Designing a minibinder against restriction endonuclease subunit S

How does a small protein hold on to a helical surface where oily side chains lie among charged ones? Covering leucine and phenylalanine frees ordered water, but covering arginine or glutamate is costly unless a polar partner takes the water's place. That was the problem posed by this site on restriction endonuclease subunit S from Actinomycetes. Every structure and outcome here was computed, and none was measured in an experiment.

The target sequence, possibly one domain of the protein: MPGYVKWWLLHSRPELEVLATGSTFAAVSTSIVGGLELPVLAPSQQRAIADYLDRETTRIDTLIEEQQRLIEMLRERREAEADELLGAPIVARHTTVKRVLRPLSRPAVPGLGVVTAFRDGVVTLRSNRREDGYTFSNTEHGYQEIRPGDLVFHALDGFAGAVGISDSHGNATPVYHVCEAVAGDHLPYVAQLLRYLGRSGFLATQAPNVRERSVDFRNWSTFGRLPLTLPPVEEQRRIAQHLDEQTVKIDTLIAETERFIELARERRGSLITAAVTGQIDVQEAA

The starting minibinder, 66 residues long: MTKEQLKIVKEKIKYLKENSEELSKEYADNLFEFVELHKDSDGEFLIRVLNEAIEFLEDLKKEREK

The binder met the target mainly through its second and third helices. Each trial edited the running best, which at first was this starting design.

Trial 1. Put simply, L31I with E63Y was predicted to make the binder stick far less tightly. The binder's Leu31, in helix 2, had rested on target Leu253, while its Glu63, in helix 3, had formed a salt bridge with target Arg267. Tyrosine could not supply that charge, but no reliable model of the complex emerged, and neither edit could be singled out. Both were dropped.

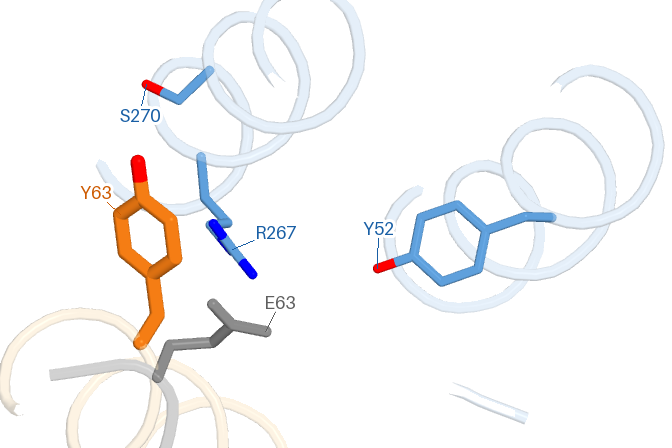
E63Y beside target Tyr52, Arg267 and Ser270, with the old side chain gray, the new one orange and the target's residues blue. Dashes in these pictures mark polar contacts in a single prediction; a bond that most other predictions lack is treated as absent in the text.

Trial 2. L31Y and F45A versus the running best: far weaker predicted binding. The binder's Phe45, in helix 3, had covered target Arg69, Leu70 and Met73. Alanine may have left that patch bare, or tyrosine may have crowded target Leu253. The edited binder could not be placed with confidence and was discarded.

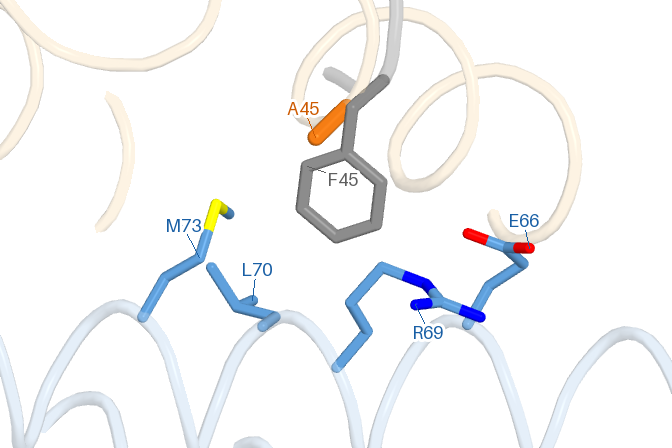
F45A with target Glu66, Arg69, Leu70 and Met73.

Trial 3. Within the binder, E33Q and F45Y sharply decreased the computed affinity. Glutamine removed the helix 2 charge that had paired with target Lys249, and tyrosine added a hydroxyl to a ring that had lain against target Leu70 and Met73. Either could have been costly, but there was no trustworthy bound structure to inspect. Neither edit was kept.

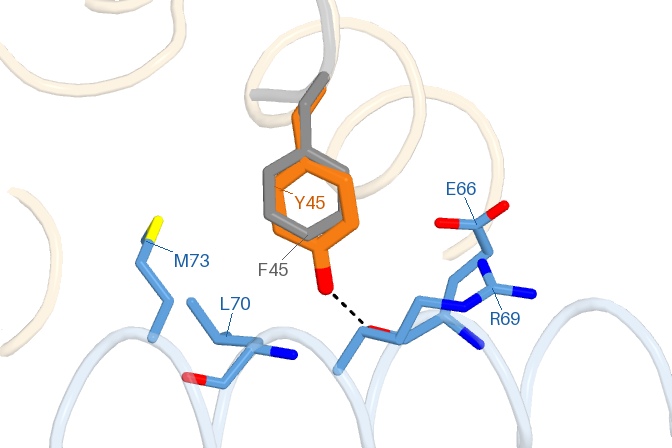
F45Y with target Glu66, Arg69, Leu70 and Met73.

Trial 4. Modelling E52H with E55Q suggested essentially unchanged binding. In helix 3, the binder's Glu52 had only grazed target Thr62, Leu63 and Glu66, whereas histidine lay against Glu66 and hydrogen-bonded to it. Meanwhile, the binder's Gln55 gave up the salt bridge to target Arg59. A gain may have cancelled a loss, and the running best stood.

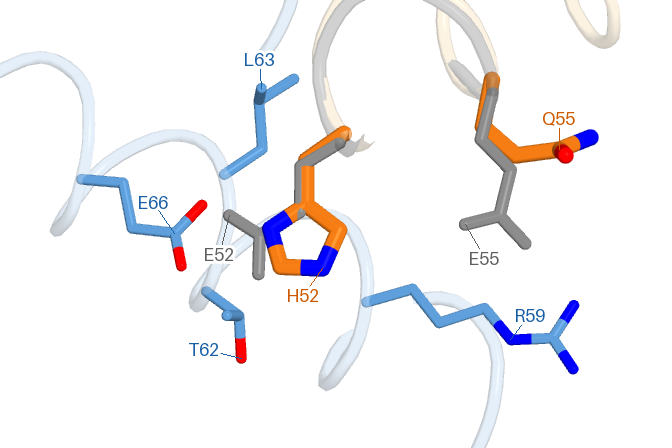
E52H and E55Q with target Arg59, Thr62, Leu63 and Glu66.

Trial 5. Once E63Q was made, the binder was expected to grip about as tightly as the running best. Glutamine still leaned on target Arg267, with a hydrogen bond replacing the salt bridge. So the charge seemed dispensable here, at least when a polar side chain of similar shape remained. The edit was not carried forward.

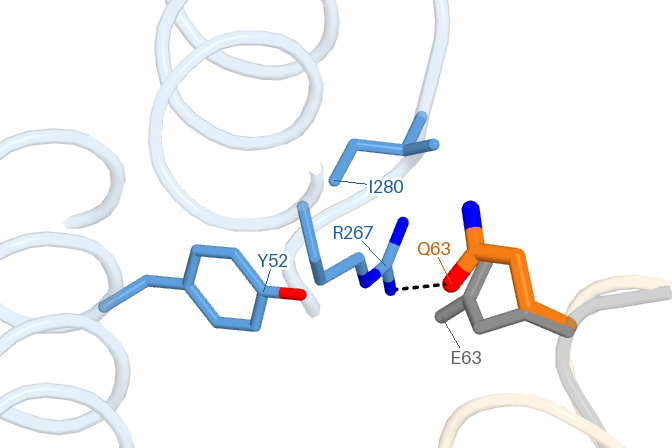
E63Q with target Tyr52, Arg267 and Ile280.

Trial 6. In short, F34A with A53E made the binder stick less tightly in the prediction. The binder's Phe34, in helix 2, had spanned target Met73, Leu74 and Arg77, but alanine scarcely reached Leu74. In helix 3, the new Glu53 kept alanine's contact with target Phe260 and hydrogen-bonded to target Gln67. Losing the ring plausibly outweighed the gains, although other contacts shifted too. Both edits were set aside.

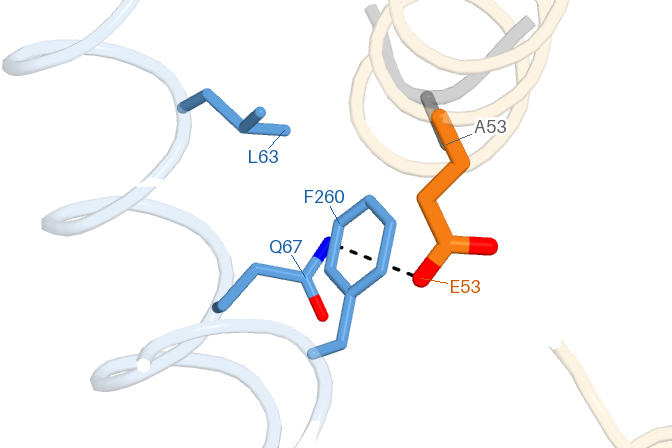
A53E with target Leu63, Gln67 and Phe260.

Trial 7. Against the running best, Y27L and E63W gave much weaker modelled binding. The binder's Tyr27, in helix 2, had lain across target Leu253, Glu256 and Thr257. Leucine may have covered too little of that surface, or bulky tryptophan may have suited target Arg267 poorly. No dependable bound arrangement was found, and the pair was dropped.

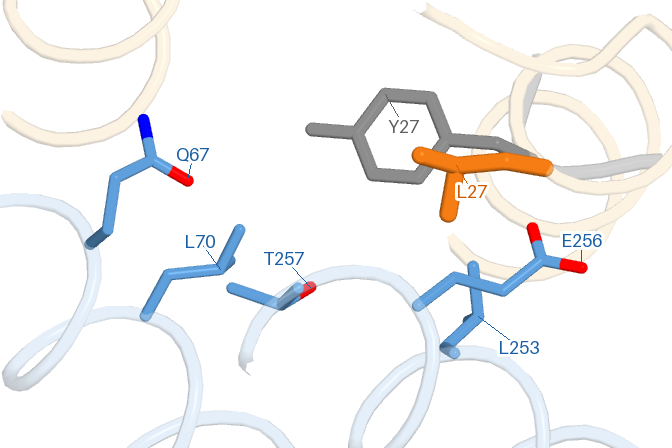
Y27L with target Leu253, Glu256 and Thr257.

Trial 8. The N30L and H38D edits decreased the binder's predicted affinity. In helix 2, Asn30 had touched target Leu253, and leucine extended that contact to Lys249 and Thr252. In the binder's loop, Asp38 stayed against target Arg77 as histidine had, but the binder's Asp40 lost its salt bridge to that arginine. Perhaps the nearby acids interfered with each other. Neither edit was retained.

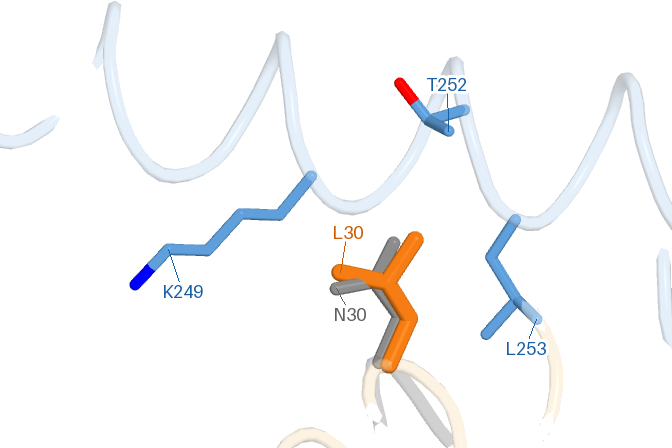
N30L with target Lys249, Thr252 and Leu253.

Trial 9. Modelling Y27N with L37Q pointed to far poorer binding. The binder's Leu37, in helix 2, had only brushed target Gln246, so suspicion fell on the loss of the binder's Tyr27 ring from target Leu253, Glu256 and Thr257. That remained an inference, since the edits came together and the complex was too uncertain to interpret. The starting design stayed in place.

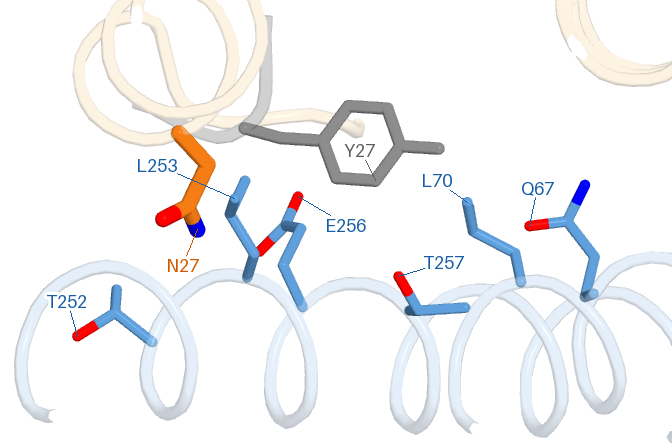
Y27N with target Thr252, Leu253, Glu256 and Thr257.

Trial 10. With L37E and E52R made, the binder was expected to grip more tightly than the running best. Its Glu37 turned a glancing contact with target Gln246 into a hydrogen bond. Its Arg52 settled along target Thr62, Leu63 and Glu66, which glutamate had hardly reached, and formed a salt bridge with Glu66. Arginine's long stem and positive tip probably suited this partly oily, partly acidic patch. Both edits were carried forward.

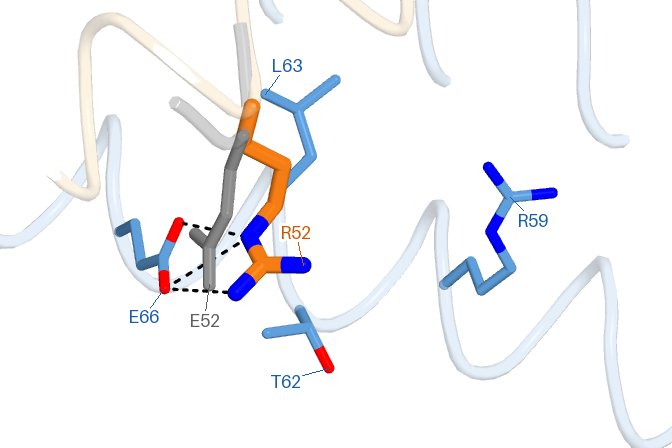
E52R with target Arg59, Thr62, Leu63 and Glu66.

Trial 11. Put simply, L23F with N30L was predicted to make the binder stick more tightly. The binder's Asn30 by now only skimmed target Thr252, whereas leucine nestled against Lys249, Thr252 and Leu253. Earlier in helix 2, Phe23 lost the contact that Leu23 had made with target Phe260. The binder's Tyr27 also gained a hydrogen bond to target Thr257, while its Glu37 lost the one to Gln246. Leu30 seemed the likelier contributor, which would point to H38D as the problem in trial 8. L23F and N30L both joined the running best.

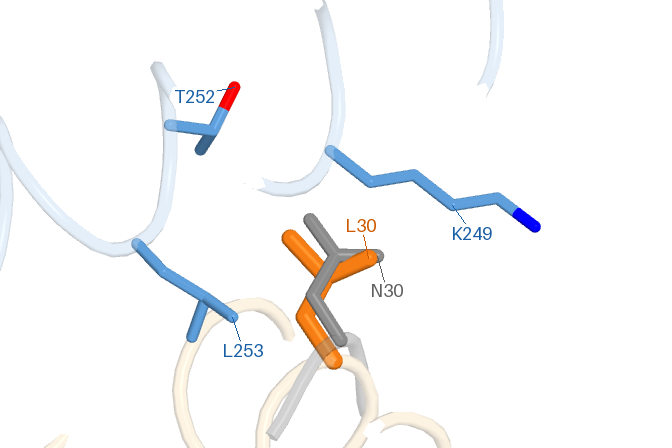
N30L with target Lys249, Thr252 and Leu253.

Trial 12. L30N and E37L versus the running best: weaker computed binding. Both edits restored starting residues. Binder position 37 hardly met the target either way, but Asn30 gave up leucine's close fit against target Lys249, Thr252 and Leu253. This supported a role for nonpolar packing at position 30, without isolating it. The reversions were rejected.

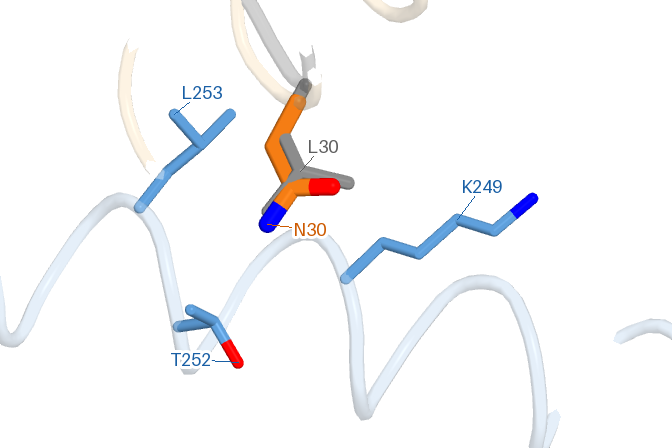
L30N with target Lys249, Thr252 and Leu253.

Trial 13. Within the binder's loops, E22Y and D40W decreased the predicted affinity. Tyr22 stayed against target Leu263 but lacked Glu22's backbone hydrogen bond to target Arg259. Trp40 traded the salt bridge with target Arg77 for contact with Leu70 and Met73, while the binder's Phe34 lost touch with Met73. The added bulk apparently did not repay the lost polar bonds, and neither edit was kept.

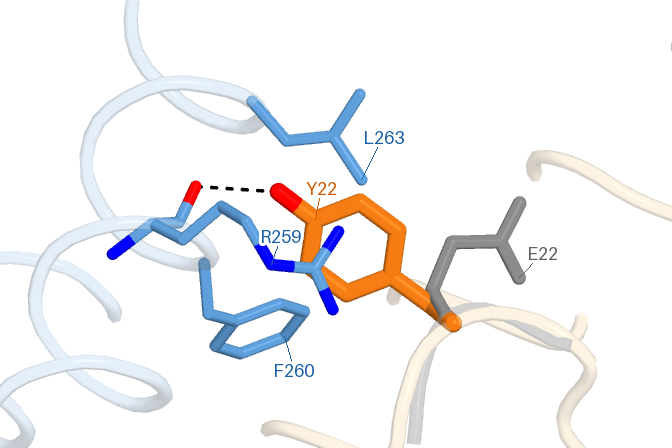
E22Y with target Arg259, Phe260 and Leu263.

Trial 14. Modelling A53R suggested better binding. Arginine kept alanine's contact with target Phe260 and reached target Glu256 to form a salt bridge. Elsewhere, the binder's Glu22 and Leu31 came away from target Leu263 and Leu253 respectively, and its Tyr27 lost the hydrogen bond to Thr257. Because this edit came alone, it earned the credit, probably through a charge pairing that glutamate in trial 6 could not offer. It was kept.

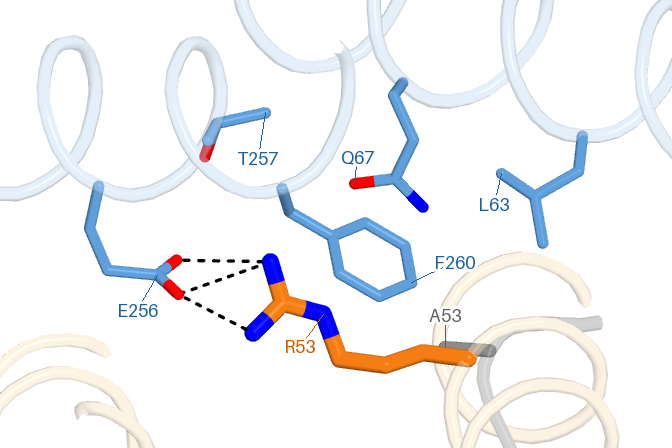
A53R with target Glu256, Thr257 and Phe260.

The overall best design came from trial 14 and carried L23F, N30L, L37E, E52R and A53R. It was predicted to bind far better than the start, with a confidently modelled interface.

Its sequence: MTKEQLKIVKEKIKYLKENSEEFSKEYADLLFEFVEEHKDSDGEFLIRVLNRRIEFLEDLKKEREK

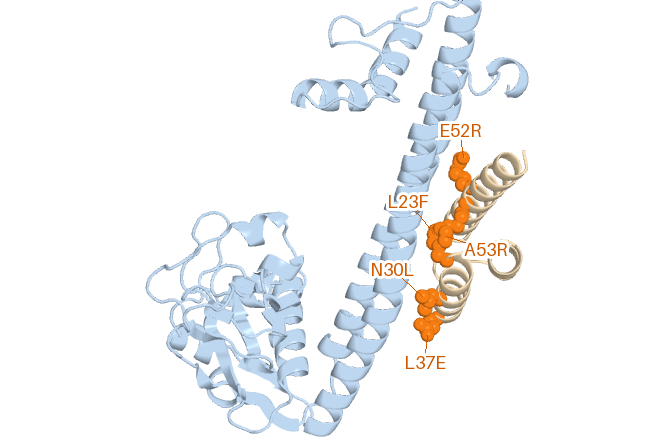
The whole final complex, with the target pale blue, the binder pale orange and the side chains that differ from the start as orange spheres.

So what did this target want from a binder? The predictions favored a nonpolar middle. That meant binder Tyr27 and Leu30 around target Leu253, binder Phe34 and Phe45 over target Leu70, Met73 and Leu74, and the untested binder Phe56, Leu57 and Leu60 around target Phe260 and Leu263.

Around that middle, they favored complementary charges: binder Arg52 and Arg53 facing target Glu66 and Glu256, and binder acids at 33, 40 and 55 facing target Lys249, Arg77 and Arg59. Binder position 63 accepted glutamate or glutamine. The warnings were less certain, since all came from paired edits, but the predictions went against shrinking the binder's rings at 27, 34 and 45, placing large aromatics at 63, and disturbing the loop's salt bridge to target Arg77.